# Substitutions in a nanobody against a UPF0313 protein

The target is a bacterial UPF0313 domain-containing protein.

Target sequence: MFLPTTPEEFKKLGWDRADVLLVSGDSYIDSPFIGTAVIGRALTQAGFRVGIIAQPDVTSSADIGRLGEPRLFWGVTGGSIDSMVANYTASRKKRHSDDYTPGGVNDRRPDRAVIVYANLIRRYFKDTAPIVLGGIEASLRRVTHYDYWSDRLRRPILFDAKANYLLYGCLLYTSDGADERVGGSFGRCVLCS

Starting nanobody, numbered sequentially along its chain: QVQLVESGGGLVQAGGSLRLSCAASLYIDDFFLSAWFRRAPGKEREFVAAILSSDDKTYYADSVKGRFTISRDHAKNTVSLQMNSLRPEDTAVYYCAILVLSSSGGGFALKSYWGQGTRVTVSA

Computed backbone of the complex, before any changes:
Amino acid sequence: MFLPTTPEEFKKLGWDRADVLLVSGDSYIDSPFIGTAVIGRALTQAGFRVGIIAQPDVTSSADIGRLGEPRLFWGVTGGSIDSMVANYTASRKKRHSDDYTPGGVNDRRPDRAVIVYANLIRRYFKDTAPIVLGGIEASLRRVTHYDYWSDRLRRPILFDAKANYLLYGCLLYTSDGADERVGGSFGRCVLCS
Amino acid sequence: QVQLVESGGGLVQAGGSLRLSCAASLYIDDFFLSAWFRRAPGKEREFVAAILSSDDKTYYADSVKGRFTISRDHAKNTVSLQMNSLRPEDTAVYYCAILVLSSSGGGFALKSYWGQGTRVTVSA
């Protein structure tokens, strides 16, 4: 059972808005077993209304905003692979193919997808629900890090994306300055179904 | 392991009030939100209210907004649902839940903990 991705599907479900919107750098239609589909089904089974925005057009605000705002939060991920790794070789040359895009051509996933998607949301919606970052792209950049692609140090992605929360395994990071709390059940990474 | 215990359900006349409480058996250091859901006879479970653990922001289903209030007691590790101006349509089994989000693979993962429910009956 696929989650709704269009306003027409919201209307068929009787939804005026979702509780959670998941924004991903991967196509939704080719891989229902990828992280976005798994978390979306888990949230739906818990009773939340979940919508998916896969590979939104980043040249316009209209695509990211087509489902309105979620009541609880936005989940933003670059997809199953880091967007820079997906888009470039180790020698920094643009890759021509992307297995997570319809047709296999590398023409949908933006560079630095987590930052781009989060900024796009904030540009279109001024006082929206919290933005939660997850997936490998965010996890690798949870602290100050060396960025191979720009050959410089960059601050934690949470700040560049101007997002509210970042998930790393079972850990939650917040945008309240540099407070990197290690909470929850150490040694426990929680997965649902 | 987290166990959630709801209390405060019962029978009440329309227009009355009830306060539900949910106690966690263990402290959860890393949870994303606490929530209340309900299931009326013959219906699917539906969202009622949620509170984010990091900043105590609250969210409500439209059907209960203005009548129900979710709150947390950080010292007691409990979450409560104050239900005012109750209607027969609020009759349901109410479930407390804690949803813990994590980052895994190319996205997010979820672990949910649920109580066994407390019955609320609102008579006309």
């Amino acid at each position: 059972m696929f989650l709704p991705t269009t306003p027409e599907e919201f209307k068929k479900l009787g939804w005026d808005r979702a509780d959670v919107l998941l924004v991903s750098g991967d196509s939704y239609i080719d891989s229902p077993f990828i992280g976005t589909a798994v978390i979306g089904r888990a949230l739906t089974q818990a009773g939340f209304r979940v919508g998916i925005i896969a590979q939104p057009d980043v040249t316009s605000s209209a695509d990211i905003g087509r489902l309105g705002e979620p009541r609880l939060f936005w989940g933003v991920t670059g997809g199953s692979i880091d967007s820079m790794v997906a888009n470039y070789t180790a020698s920094r040359k643009k890759r021509h193919s992307d297995d997570y895009t319809p047709g296999g051509v590398n023409d949908r996933r933006p560079d630095r997808a987590v930052i781009v998607y989060a900024n796009l949301i904030r540009r279109y919606f001024k006082d929206t629900a919290p933005i939660v970052l997850g997936g490998i792209e965010a996890s690798l950049r949870r602290v100050t890090h060396y960025d191979y692609w720009s050959d410089r140090l960059r601050r934690p992605i949470l700040f560049d994306a101007k997002a509210n929360y970042l998930l790393y395994g079972c850990l939650l990071y917040t945008s309240d300055g540099a407070d990197e709390r290690v909470g929850g059940s150490f040694g426990r990474c929680v997965l649902c179904s | 392991q987290v166990q959630l215990v709801e209390s405060g359900g019962g029978l009440v006349q329309a227009g009355g009030s009830l306060r539900l409480s949910c106690a966690a058996s263990l402290y959860i250091d890393d949870f994303f939100l606490s929530a209340w859901f309900r299931r009326a006879p013959g219906k699917e479970r539906e969202f009622v209210a949620a509170i984010l653990s990091s900043d105590d922001k609250t969210y409500y289903a439209d059907s209960v907004k203005g009548r129900f209030t979710i709150s947390r007691d950080h010292a007691k590790n409990t979450v409560s649902l104050q239900m005012n101006s109750l209607r027969p349509e609020d009759t349901a089994v109410y479930y407390c839940a804690i949803l813990v989000l994590s980052s895994s693979g190319g996205g997010f993962a979820l672990k949910s903990y649920w109580g066994q429910g407390t019955r609320v009956t609102v008579s006309a």

All structures and binding outcomes here are computed predictions, not measurements.

## Round 1

Problem: Does predicted binding survive changing leucine 99 to tyrosine in CDR3?

Solution: No, it weakens greatly, so the starting design remains the reference, the best design so far. Leu99 rests against target Phe48, whereas the tyrosine variant cannot be placed reliably. The larger ring may not fit, but there are no dependable contacts to confirm this.

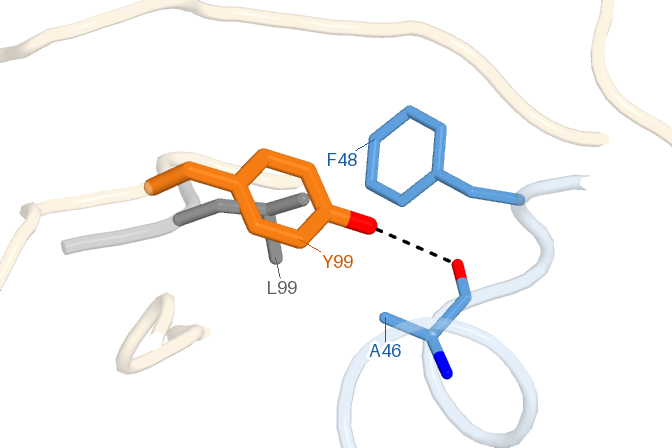
Leucine 99 (gray) to tyrosine (orange), with target Ala46 and Phe48 in blue. These views use one predicted model apiece and draw its polar contacts as dashes; some don't hold up in repeat predictions, and the text doesn't count them.

## Round 2

Problem: Does changing alanine 109 to phenylalanine in CDR3 make a stronger predicted binder than the reference?

Solution: No, a weaker one. Alanine only grazes target Ile39, and the much larger ring merely brushes that residue and neighboring Val38. Binder Phe37 and Phe47 lose contact with target Ala46 and Phe48, respectively, suggesting that the bulk disturbs framework packing.

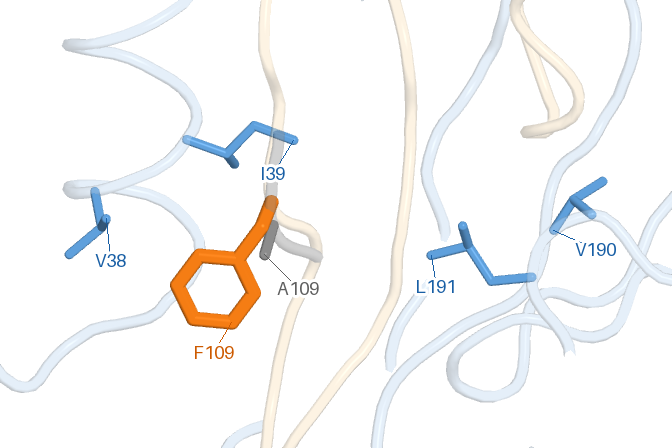
Alanine 109 to phenylalanine, with target Val38 and Ile39.

## Round 3

Problem: Should serine 103 to asparagine, in CDR3, count as a predicted gain of binding?

Solution: No, it is about neutral and is not kept. Both side chains hydrogen-bond to the backbone of target Gly135. In a shifted pose, asparagine adds bonds to target Ser139 and the Leu167 backbone, while the backbone bond to Gly169 disappears. These changes may offset each other.

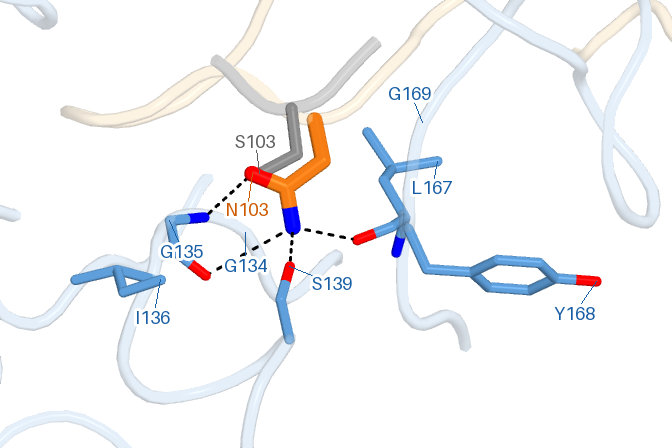
Serine 103 to asparagine, with target Gly135, Ser139, Leu167 and Gly169.

## Round 4

Problem: Does modeled binding withstand changing aspartate 30 to glycine in CDR1?

Solution: Yes, and it improves, making this the new reference. Aspartate skims target Cys170 and Leu172; glycine lies just within reach of target Gly184 and Phe186. The pose shifts, bringing binder Phe47 against target Leu72 and binder Leu52 against target Tyr165. Added flexibility or the removal of a charge may help indirectly.

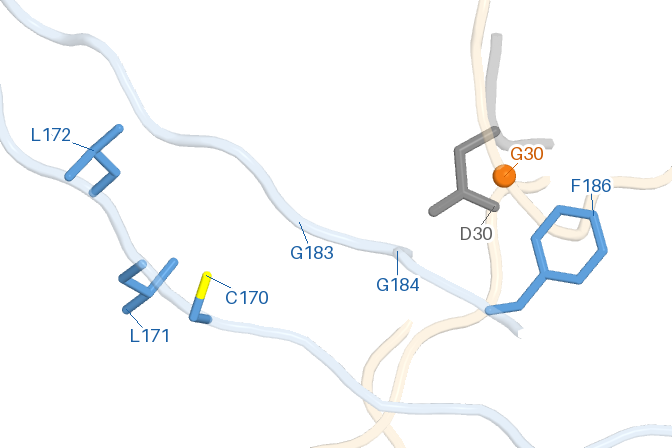
Aspartate 30 to glycine, with target Cys170, Leu172, Gly184 and Phe186.

## Round 5

Problem: Is the CDR2 variant alanine 50 to threonine predicted to bind more strongly than the reference?

Solution: No, about equally, so alanine stays. Threonine reaches target Leu72, where alanine had no lasting contact. However, the pose moves and binder Phe47 loses that same leucine, so one contact may simply replace another.

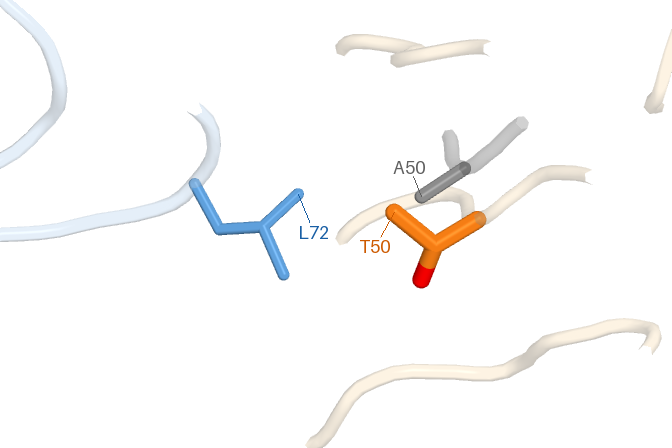
Alanine 50 to threonine, with target Leu72.

## Round 6

Problem: Should phenylalanine 108 to valine, in CDR3, be expected to gain binding?

Solution: No, a large loss is predicted. The ring nestles among target Ile39, Gly75 to Thr77, Val132 to Gly134, and Leu167. Valine keeps only Ile39, the pose shifts, and binder Gly106 and Gly107 lose their backbone hydrogen bonds. Valine is probably too small to fill this largely nonpolar pocket and anchor the loop.

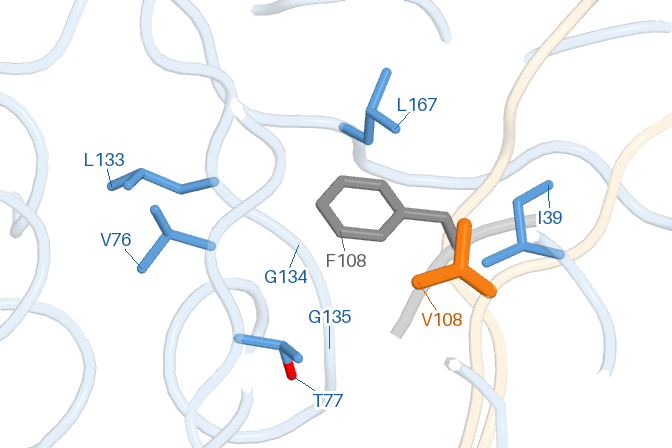
Phenylalanine 108 to valine, with target Ile39, Val76, Leu133 and Leu167.

## Round 7

Problem: Does predicted binding stay intact on changing glycine 106 to serine in CDR3?

Solution: Yes, and it strengthens, so Ser106 joins Gly30 in the reference. The backbone hydrogen bond to target Thr77 persists, and the new side chain meets target Ser80. Binder Ser54 also gains a backbone bond to target Arg188. A small polar side chain seems to add contact without disrupting the loop.

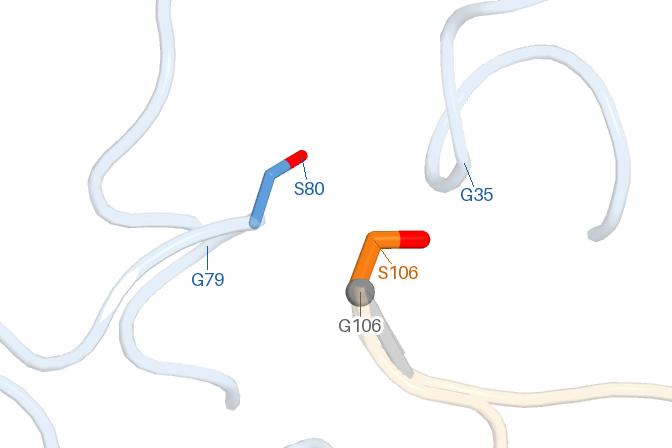
Glycine 106 to serine, with target Gly35, Gly79 and Ser80.

## Round 8

Problem: Does lysine 57 to arginine, in CDR2, give a stronger modeled binder than the reference?

Solution: No, a weaker one. Lysine only brushes target Pro130, while arginine settles against both Ala129 and Pro130. Yet the pose shifts, and CDR1 loses contacts with target Arg181, Val182 and Phe186. Although the charge is conserved, the local gain apparently costs more elsewhere.

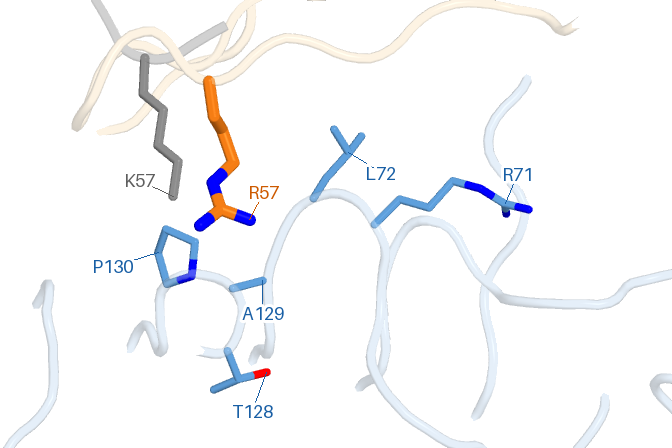
Lysine 57 to arginine, with target Ala129 and Pro130.

## Round 9

Problem: Should glycine 105 to arginine, in CDR3, be considered a predicted gain-of-binding substitution?

Solution: No, the effect is roughly neutral, and glycine stays. Arginine preserves the backbone hydrogen bond with target Ile136, lies against that residue and bonds to the backbone of target Ser80. The cost of ordering a long, flexible side chain may cancel these additions.

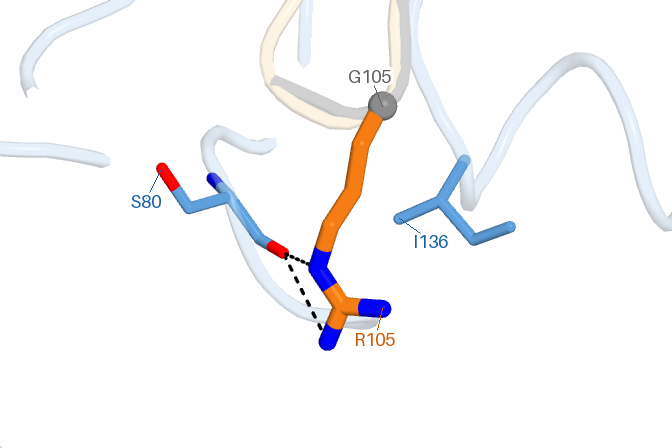
Glycine 105 to arginine, with target Ser80 and Ile136.

## Round 10

Problem: Does computed binding survive changing serine 103 to phenylalanine in CDR3?

Solution: No, it falls sharply. In the reference, serine hydrogen-bonds to target Ser139 and the backbones of Gly135, Leu167 and Gly169. Phenylalanine packs in the same area but makes none of these bonds. Since asparagine is tolerated, the site appears to need a compact side chain capable of hydrogen bonding.

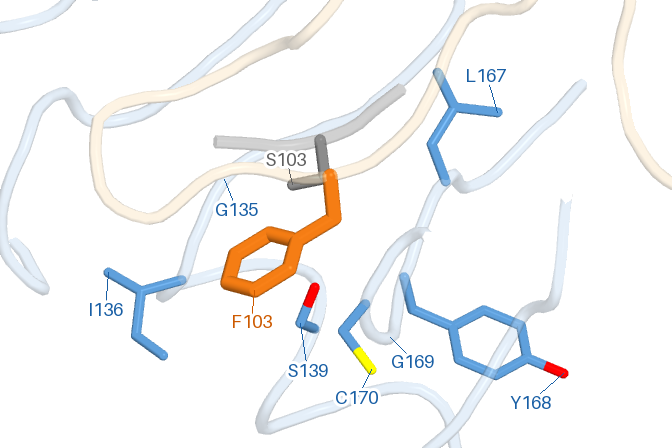
Serine 103 to phenylalanine, with target Gly135, Ser139, Leu167 and Gly169.

## Round 11

Problem: Is the CDR1 variant tyrosine 27 to isoleucine expected to bind more tightly than the reference?

Solution: No, less tightly. Tyrosine lies against target Arg181 and shares a backbone hydrogen bond with target Val182. Isoleucine holds no stable contact, and binder Asp29 also loses its bond to Val182. The flat ring may help hold CDR1 alongside this target loop.

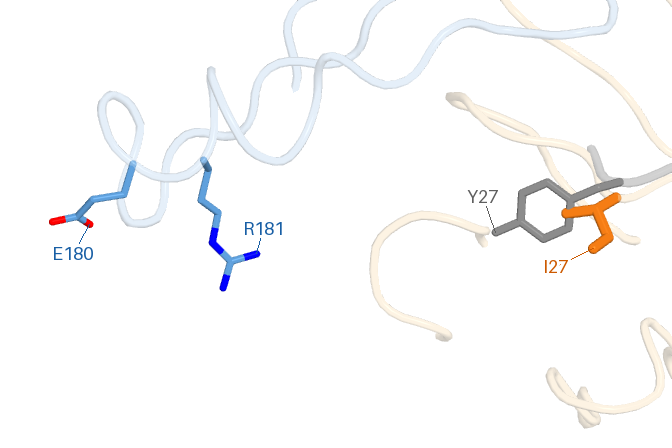
Tyrosine 27 to isoleucine, with target Glu180 and Arg181.

## Round 12

Problem: Should serine 54 to valine, in CDR2, be classed as a gain in modeled binding?

Solution: Yes, it gains and becomes the reference. Serine hydrogen-bonds to target Tyr165 and, through its backbone, Arg188, while touching Tyr165 and Phe186. Valine retains only the packing against Tyr165. A nonpolar side chain may suit that ring better, but the contacts alone do not explain the improvement.

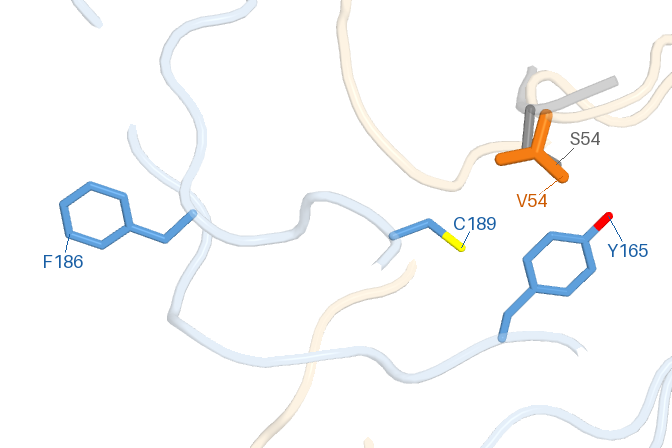
Serine 54 to valine, with target Tyr165 and Phe186.

## Round 13

Problem: Does predicted binding hold up on changing phenylalanine 31 to isoleucine in CDR1?

Solution: No, it weakens greatly. Both residues contact target Val132, Tyr165 and Leu167, and isoleucine adds Leu172, so the local contacts offer no explanation. Elsewhere, binder Leu33 leaves target Leu72 and binder Ser106 loses its bond to target Thr77. The aromatic ring may support the surrounding loops.

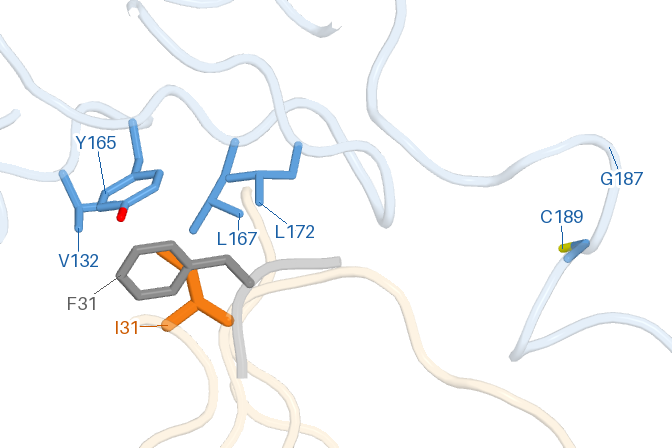
Phenylalanine 31 to isoleucine, with target Val132, Tyr165, Leu167 and Leu172.

## Round 14

Problem: With binder Val54 and Ser106 now present, does alanine 50 to threonine make a stronger predicted binder than the reference?

Solution: No, it is again about equivalent and is not kept. Unlike alanine, threonine touches target Phe48 and Leu72, and binder Asp29 gains a salt bridge to target Arg181. Losses may balance this: binder Phe47 leaves target Leu72, and binder Asp55 no longer bonds to target Tyr165.

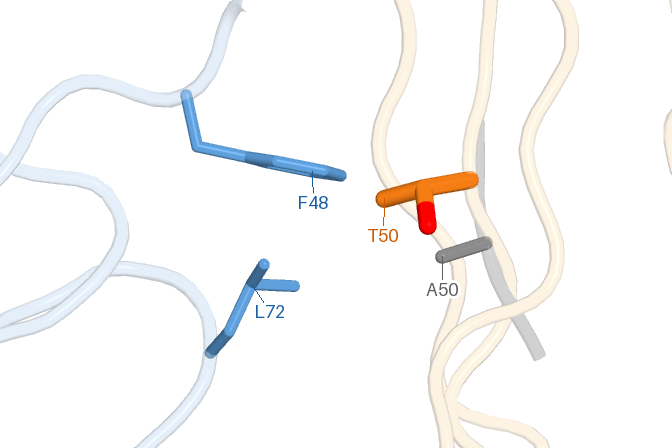
Alanine 50 to threonine, with target Phe48 and Leu72.

## Round 15

Problem: Should phenylalanine 108 to proline, in CDR3, count as a predicted gain of binding?

Solution: No, it is a large loss. In a shifted pose, proline touches only target Gly35 and Ile39 on the helix, giving up the strand contacts that phenylalanine makes. Like valine, it probably leaves the pocket underfilled, and its rigid backbone may also strain the loop.

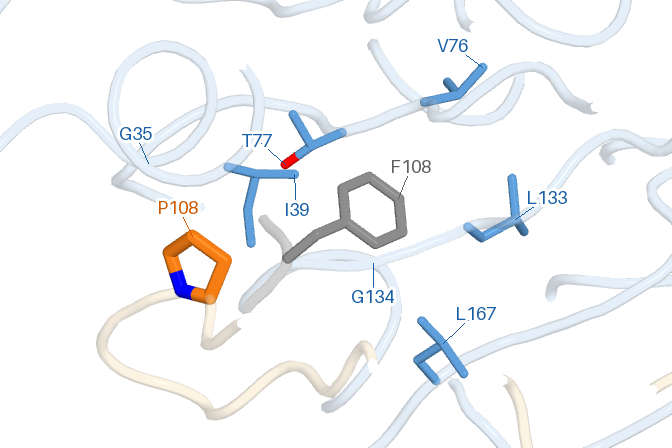
Phenylalanine 108 to proline, with target Gly35, Ile39, Val76 and Leu167.

## What the target wants from a binder

The best design overall carries aspartate 30 to glycine, serine 54 to valine and glycine 106 to serine. It is predicted to bind far better than the start.

Final sequence: QVQLVESGGGLVQAGGSLRLSCAASLYIDGFFLSAWFRRAPGKEREFVAAILSVDDKTYYADSVKGRFTISRDHAKNTVSLQMNSLRPEDTAVYYCAILVLSSSGSGFALKSYWGQGTRVTVSA

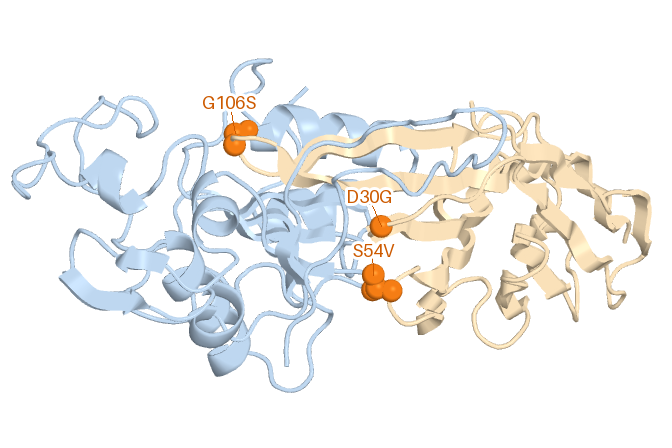
The final complex, with the target pale blue, the binder pale orange and side chains that differ from the start as orange spheres.

The predictions favor a CDR3 anchored by a large aromatic side chain at 108, between target Ile39 and the neighboring strands. They also favor a compact hydrogen-bonding residue at 103, serine or asparagine, and leucine at 99 against target Phe48. Binder residues 105 to 107 supply backbone hydrogen bonds, with serine preferred to glycine at 106 and arginine tolerated at 105.

In CDR1, the models prefer aromatic rings at 27 and 31 and glycine over aspartate at 30. In CDR2, they prefer valine over serine at 54, beside target Tyr165. The binder's framework residues Phe37 and Phe47 also cover target Phe48, though neither is varied here.

The predictions argue against shrinking binder position 108, placing bulky rings at 99, 103 or 109, replacing the rings at 27 or 31 with isoleucine, and putting arginine at 57. Extra local contacts often bring no predicted benefit when the rest of the interface rearranges to accommodate them.